# Reading an antibody interface on an ArsR family transcriptional regulator

The target, an ArsR family transcriptional regulator: MENKCNCPEELVEGYARKLKVCGHPLRLKMLCLIERQDCCVSELWQCLDQPQPVISQHLAVLKDKGIVDSATEGNKRIYRIVDPFVQNIIAGFDGILPEKSSQ

The starting antibody Fv: VH: EVQLVESGGGLVQPGGSLRLSCAASGFTLSYYYIHWVRQSPGKGLEWVARIKHSGSGERYADSVKGRFTISADTSKNTAYLQMNSLRAEDTAIYYCSREGRYGGRGLEYWGQGTLVTVSS VL: DIQMTQSPILLSASVGDRVTITCRASQDIHNFFAWYQQRTNGSPRLLIYSADNLASGVPSRFSGSRSGTDFTLTISSLQPEDIADYYCQQDLFTRSTFGAGTKVEIK

Binder residues carry HC (heavy chain) or LC (light chain), and unprefixed residues belong to the target. Numbering is sequential along each chain.

The site spans helices, strands and loops. Initially, LC Phe32 lies against Arg80 and Val82, while LC Phe93 covers Asp69, Ser70, Ala71 and Arg80. HC Arg59 forms a salt bridge with Glu73, HC Lys52 hydrogen-bonds to the Arg36 backbone, and HC Tyr102 rests on Ala91.

Every structure here is a model, and every binding label a prediction drawn from it, not a measurement. Each variant is built on and compared with the template, the best design so far.

## 1. HC Tyr102His, HC Arg105His, LC Phe32Lys

Which tag fits this variant: better, worse or tie?

Result: Worse, by prediction.

LC Lys32 gains hydrogen bonds to Gln87 and the Ile81 backbone, but gives up Val82 and brings a positive charge beside Arg80. HC His105 loses the arginine's glancing helix contacts, while HC His102 keeps Ala91 and adds Asp94. Charge repulsion or the missing arginine could be responsible.

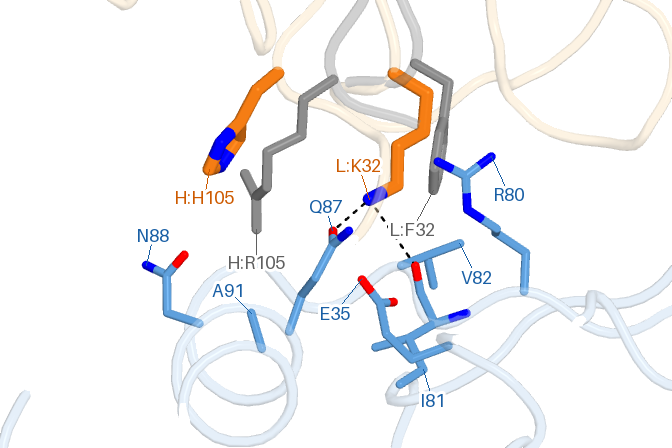
LC Phe32Lys and HC Arg105His near Glu35, Arg80 and Gln87, with old side chains gray, new ones orange and target residues blue. Each close-up shows one of several predicted models, with close polar atoms joined by dashes; the description keeps to bonds found in a majority of the models.

## 2. HC Tyr33Phe, HC Gly57Asn, HC Gly103Pro, LC Phe32Tyr

Would this variant be preferred over the template?

Result: Yes, it is predicted to bind better and becomes the template.

LC Tyr32 keeps a ring against Arg80 and adds hydrogen bonds to Gln87 and the Ile81 backbone, as lysine does, but without the charge. HC Pro103, replacing a glycine that only grazes Glu35, nestles against Arg36 and Gln37 and bonds through its backbone to Arg80. HC Phe33 settles onto Gln37, and HC Asn57 finds no lasting partner. No single replacement can claim the gain.

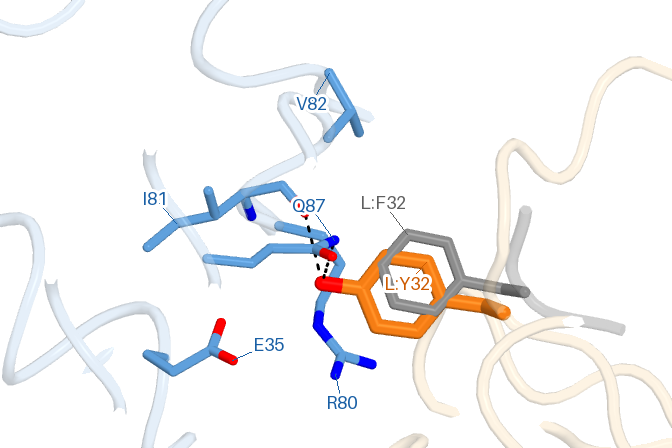
LC Phe32Tyr beside Arg80, Ile81, Val82 and Gln87.

## 3. HC Ser54Gly

Suppose we need a binder at least as good as the template. Does this one clear that bar?

Result: Yes, it roughly matches it in predicted binding. The template stays.

Neither serine nor glycine holds onto the target. Elsewhere, HC Arg101 gains a salt bridge to Asp94 while LC Tyr32 loses its bond to Gln87, changes that may offset each other.

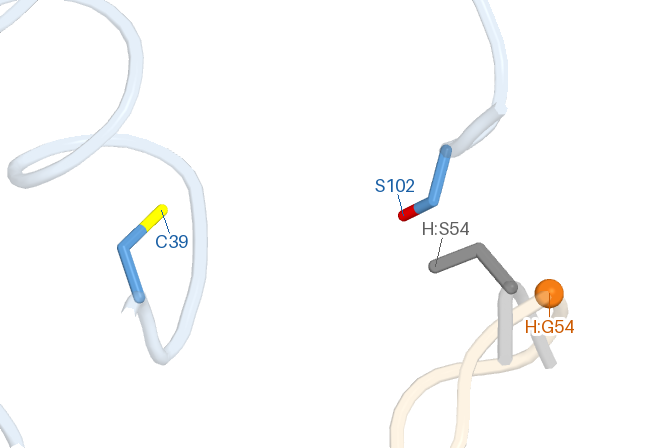
HC Ser54Gly with Cys39 and Ser102.

## 4. HC Gly55Val

Up, down or flat: where does binding go?

Result: Up, in the model. This variant becomes the template.

Glycine makes no steady contact, whereas valine's compact side chain reaches Asp38, plausibly filling spare room. HC Arg101 and HC Tyr102 also gain polar contacts with Asp94, so part of the benefit may be indirect.

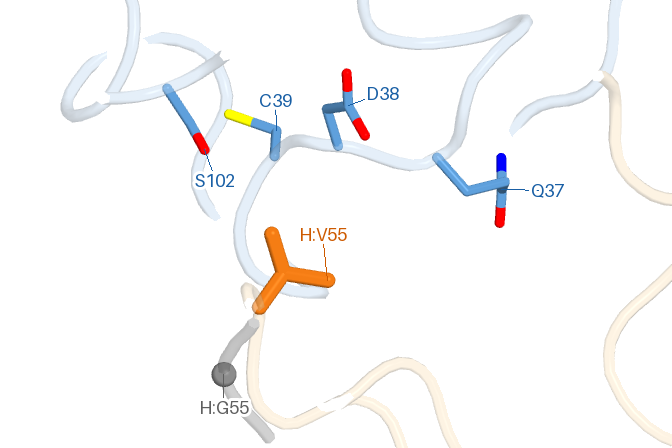
HC Gly55Val near Gln37, Asp38 and Cys39.

## 5. HC Arg105His

Is this a better binder, a worse binder or an equivalent one?

Result: A worse binder, as computed.

In this template, the arginine pairs with Glu35 and hydrogen-bonds to the Gln87 backbone. Histidine, shorter and mostly neutral, does neither. The pose shifts, and the heavy chain loses template contacts at Gln37 and Asp38, including the HC Lys52 salt bridge. The arginine may therefore help seat the whole antibody.

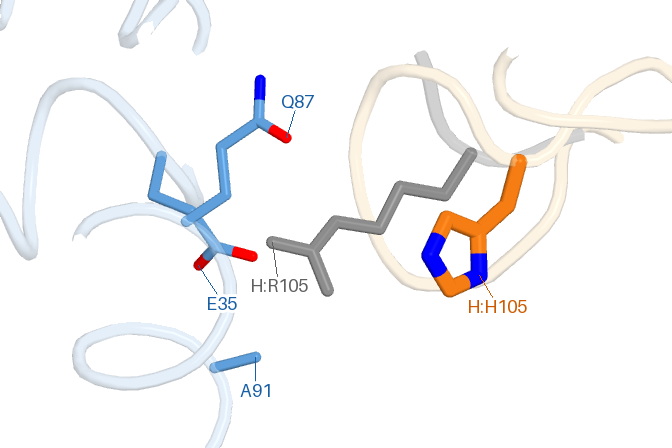
HC Arg105His with Glu35, Gln87 and Ala91.

## 6. HC Lys52Leu

Is this replacement positive, negative or null for affinity?

Result: Negative, most likely, with a large predicted loss.

The lysine both hydrogen-bonds to the Arg36 backbone and forms a salt bridge with Asp38. Leucine's hydrocarbon side chain can do neither. That probably explains the loss, although the variant cannot be reliably placed on the target.

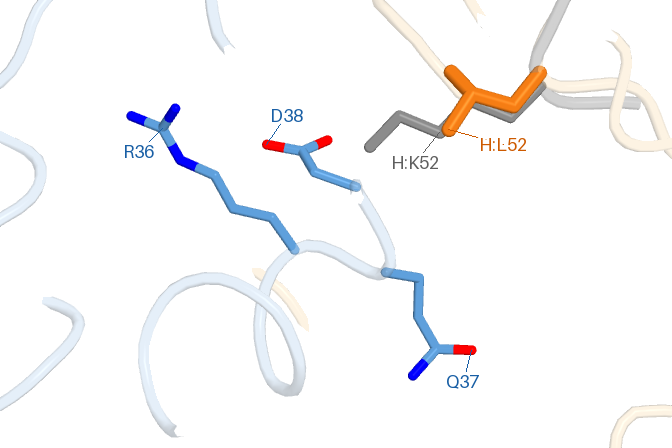
HC Lys52Leu laid onto the template's pose, near Arg36, Gln37 and Asp38.

## 7. HC Tyr31Leu, HC Lys52Ser, HC Val55Thr, HC Arg59Lys

Would you tag this combination better, worse or tie?

Result: Worse, by a wide predicted margin.

HC Thr55 still touches Asp38, and HC Lys59 preserves the salt bridge to Glu73. However, HC Leu31 lets go of Lys100, and HC Ser52 loses both of the lysine's interactions. Given variant 6, the missing lysine is the leading suspect.

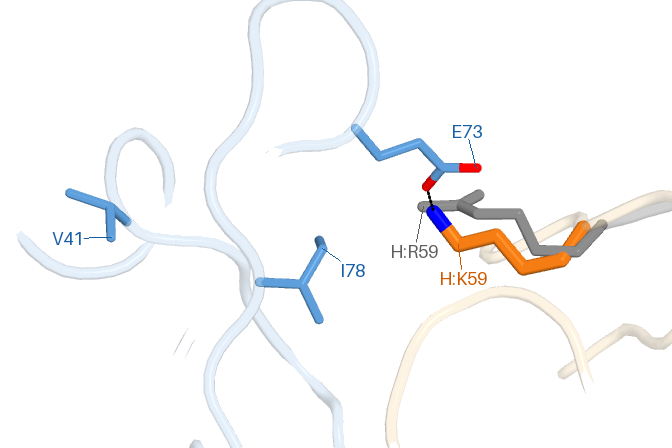
HC Arg59Lys beside Val41, Glu73 and Ile78.

## 8. HC Lys52Leu, LC Tyr32Pro, LC Phe93Leu

Would you choose this variant over the template?

Result: No, the template is expected to bind far better.

No dependable pose emerges. HC Lys52Leu is already costly alone, and proline removes the LC Tyr32 ring and hydroxyl from the Arg80, Ile81 and Gln87 patch. Against that background, we cannot judge LC Phe93Leu.

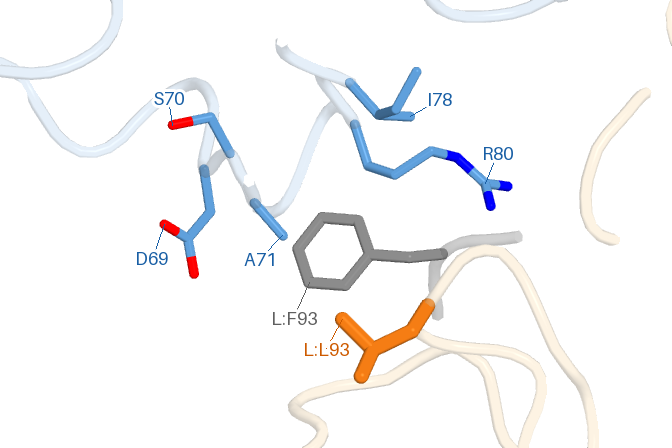
LC Phe93Leu laid onto the template's pose, near Asp69, Ala71 and Arg80.

## 9. HC Arg59Leu, HC Arg105Tyr, LC Asn31Ile

Is this variant at least as good as the template?

Result: No, its predicted binding falls far short.

The template's side chains meet Glu73, Glu35 and Gln87, respectively, through salt bridges or hydrogen bonding. Uncharged, greasier replacements probably suit those polar partners poorly, but the pose is too uncertain to show new contacts.

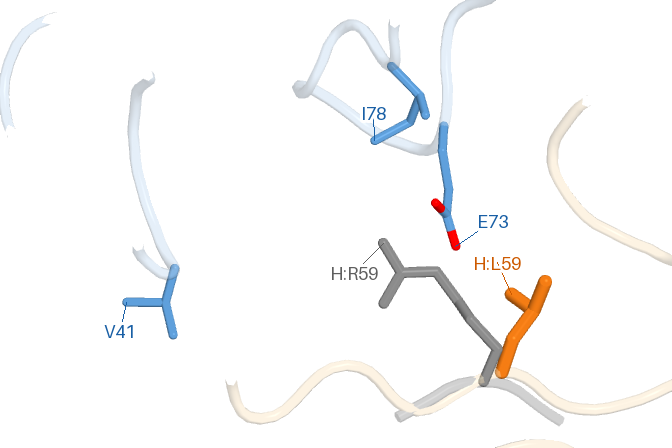
HC Arg59Leu with Val41, Glu73 and Ile78.

## 10. LC Phe93Arg

Does binding go up, go down or stay flat?

Result: Down, and sharply, by prediction.

Phenylalanine spreads its ring over Asp69, Ser70, Ala71 and Arg80. Arginine removes that cover and could bring positive charge close to Arg80. Both explanations are inferences, since the model settles on no trustworthy arrangement.

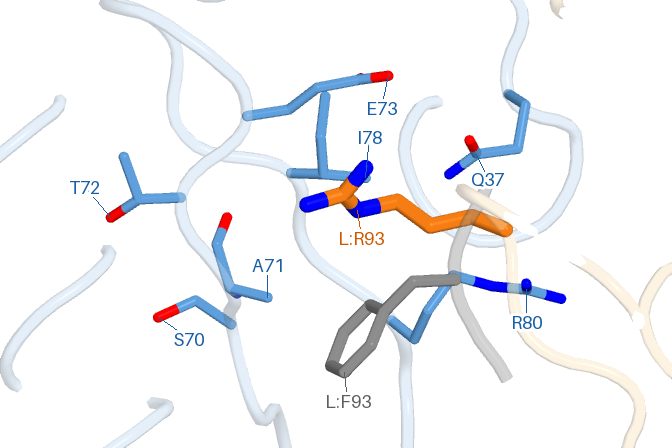
LC Phe93Arg laid onto the template's pose, near Ala71, Glu73 and Arg80.

## 11. HC Pro103Ala, LC Asp91Tyr, LC Leu92Val

Better binder, worse binder or equivalent?

Result: A far worse binder, as modelled.

All three template residues hydrogen-bond to Arg80 through their backbones, and HC Pro103 also presses against Arg36 and Gln37. Backbone bonds depend on loop shape, which these changes in stiffness, bulk and branching may disturb. There is no reliable pose to check this against.

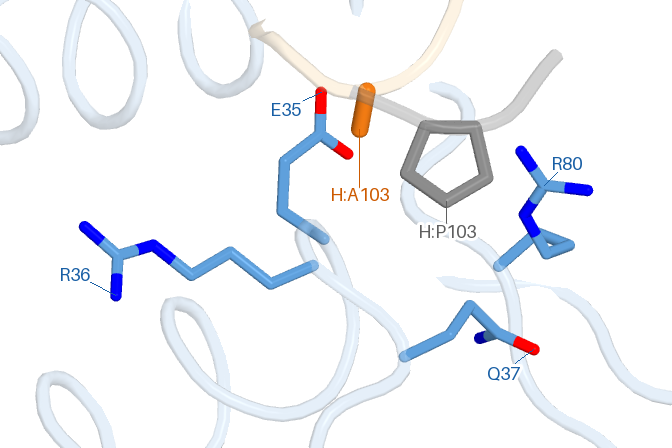
HC Pro103Ala laid onto the template's pose, near Arg36, Gln37 and Arg80.

## 12. HC Tyr31Phe, LC Leu92Ile, LC Phe93Tyr

How would you rate these for affinity: positive, negative or null?

Result: Most likely negative, and the predicted drop is large.

LC Ile92 keeps its backbone bond to Arg80 but stops packing there, LC Tyr93 loses Asp69, and HC Phe31 moves from Lys100 to Glu99. The pose shifts, separating HC Arg59 from Glu73 and bringing HC Arg50 near the similarly charged Arg80. Even conservative replacements can apparently upset the fit.

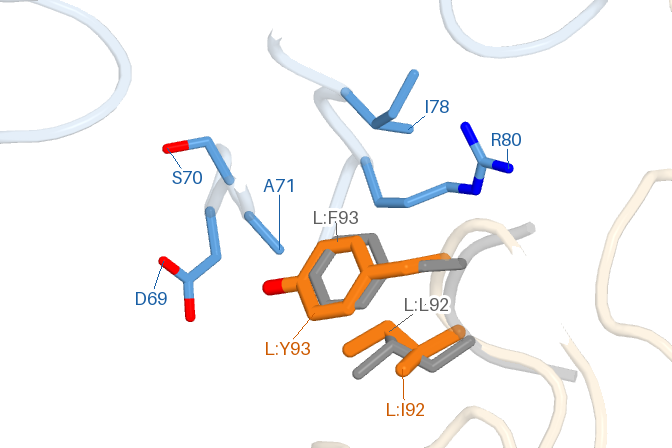
LC Phe93Tyr and LC Leu92Ile beside Asp69, Ala71 and Arg80.

## 13. HC Val55Trp, HC Arg101Glu, LC Phe93Asn

Which label belongs here: better, worse or tie?

Result: Much worse, by prediction.

HC Arg101Glu turns the salt-bridge partner of Asp94 into another acid. LC Phe93Asn removes the ring covering the strand, and tryptophan may be too bulky where HC Val55 meets Asp38. Any could contribute, and the variant's placement remains unresolved.

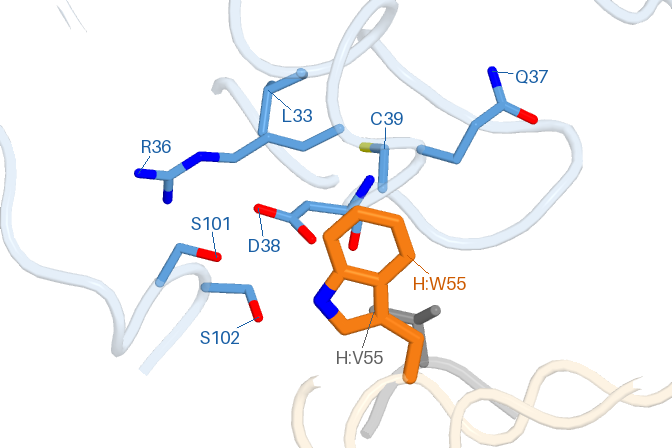
HC Val55Trp laid onto the template's pose, near Gln37, Asp38 and Cys39.

## 14. HC Tyr32Asp, HC Arg101Ile, LC Leu92Ile, LC Phe93Ile

Should we prefer this variant for engaging the target?

Result: No, the template's computed binding is far better.

With no convincing pose, we reason from the template, where HC Tyr32 only brushes Glu99. Likelier causes are the removal of the charge facing Asp94 and the arrival of branched isoleucines where leucine and phenylalanine fit around Arg80.

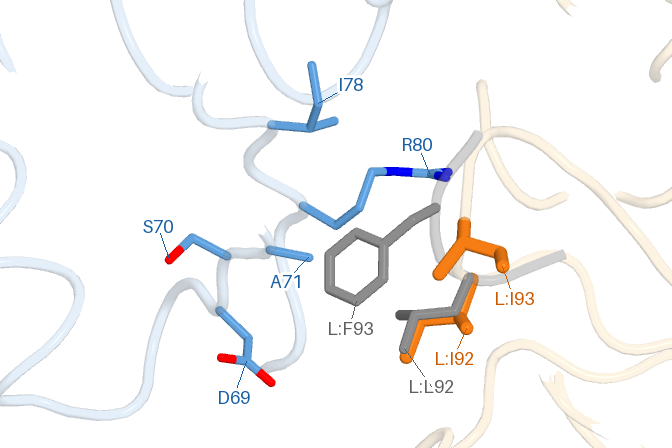
LC Phe93Ile and LC Leu92Ile laid onto the template's pose, near Ser70, Ala71 and Arg80.

## 15. HC Tyr102Ile

If the template sets the bar, does this variant reach it?

Result: Yes, predicted binding is about equal. The template stays.

Isoleucine retains the packing against Glu35 and Ala91 but gives up Asp94, hydrogen bond included. HC Arg105 also loses its salt bridge to Glu35. Neither bond seems essential, and covering the helical surface may matter more.

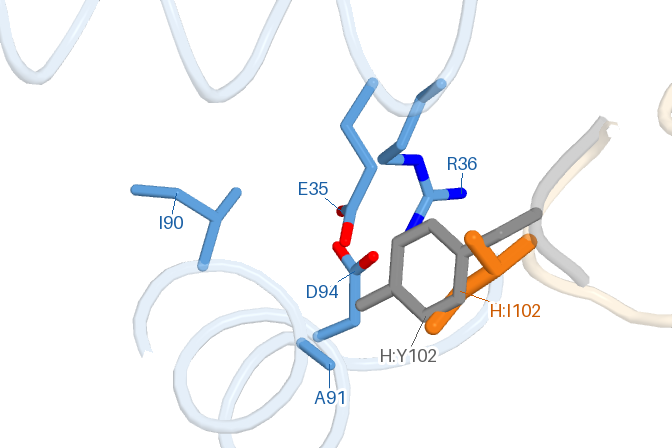
HC Tyr102Ile with Glu35, Ala91 and Asp94.

## 16. HC Tyr102His, LC Leu92Phe, LC Phe93Leu

What happens to binding: up, down or flat?

Result: Up, by prediction. This variant becomes the template.

Follow the aromatic ring. LC Phe92 takes over Ser70 and Ala71 while holding Arg80, and LC Leu93 now lies against Glu73 and Ile78. This handover may explain why the ring at LC position 93 can go here.

HC His102 keeps the helix packing and trades a hydrogen bond to Asp94 for one to Glu35. The combination prevails even though HC Arg59 loses Glu73 and HC Pro103 loses its bond to Arg80, but no replacement's share is isolated.

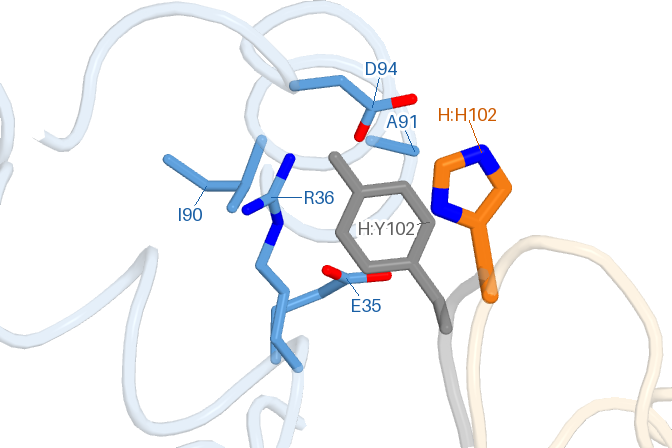
HC Tyr102His with Glu35, Ala91 and Asp94.

## 17. HC Tyr31His, HC Asn57Lys, LC His30Leu, LC Leu93Lys

How do you judge this binder: better, worse or equivalent?

Result: Worse, according to the model.

In a different pose, HC Lys57 and LC Lys93 form salt bridges with Asp38 and Glu73, respectively. LC Leu30 packs more widely but forfeits histidine's hydrogen bond to Asp69. LC Lys93 leaves Ile78, and HC His31 loses a faint contact with Lys100. The contacts do not clearly explain the decline, but they show that new salt bridges guarantee nothing.

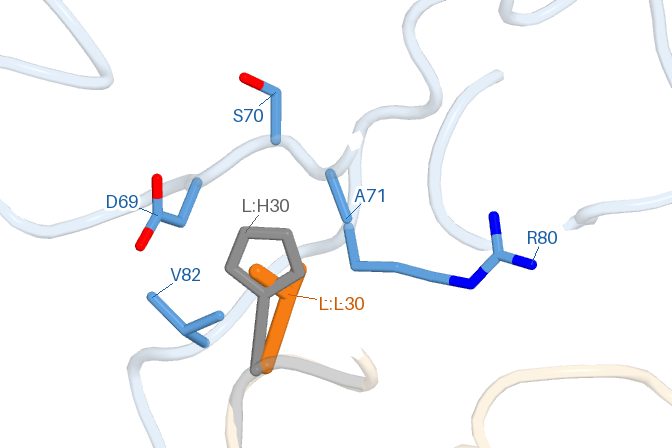
LC His30Leu near Asp69, Arg80 and Val82, with the template laid onto the variant's pose.

## What this target wants

The best design is variant 16, predicted to bind far better than the start. It carries HC Tyr33Phe, HC Gly55Val, HC Gly57Asn, HC Tyr102His, HC Gly103Pro, LC Phe32Tyr, LC Leu92Phe and LC Phe93Leu.

Its sequence: VH: EVQLVESGGGLVQPGGSLRLSCAASGFTLSYYFIHWVRQSPGKGLEWVARIKHSVSNERYADSVKGRFTISADTSKNTAYLQMNSLRAEDTAIYYCSREGRHPGRGLEYWGQGTLVTVSS VL: DIQMTQSPILLSASVGDRVTITCRASQDIHNYFAWYQQRTNGSPRLLIYSADNLASGVPSRFSGSRSGTDFTLTISSLQPEDIADYYCQQDFLTRSTFGAGTKVEIK

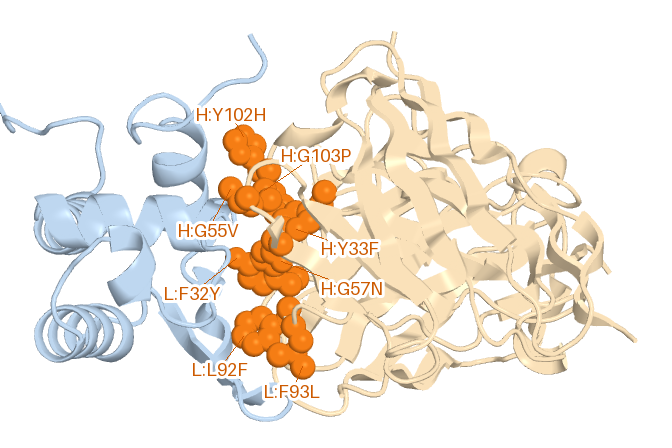
The final complex, with the target pale blue, the binder pale orange and side chains that differ from the start as orange spheres.

Around Arg80, the predictions favor uncharged rings and backbone hydrogen bonds. LC Tyr32 also reaches Ile81 and Gln87, while a phenylalanine covers Ser70 and Ala71. In the best design this is LC Phe92, with LC Leu93 against Ile78 and LC His30 bonding to Asp69.

On the heavy chain, they favor positive side chains at HC Lys52, facing Asp38, and HC Arg105, although the latter has no steady contact in the final model. HC Arg101 opposite Asp94 has less direct support. Nonpolar HC Phe33, HC Val55 and HC Pro103 cover Arg36 through Asp38, and HC position 102 accepts several side chains that lie against Glu35 and Ala91.

The predictions argue against trading HC Lys52 or HC Arg105 for neutral residues, adding positive charge beside Arg80, and removing LC Phe93 without a neighboring ring to take its place.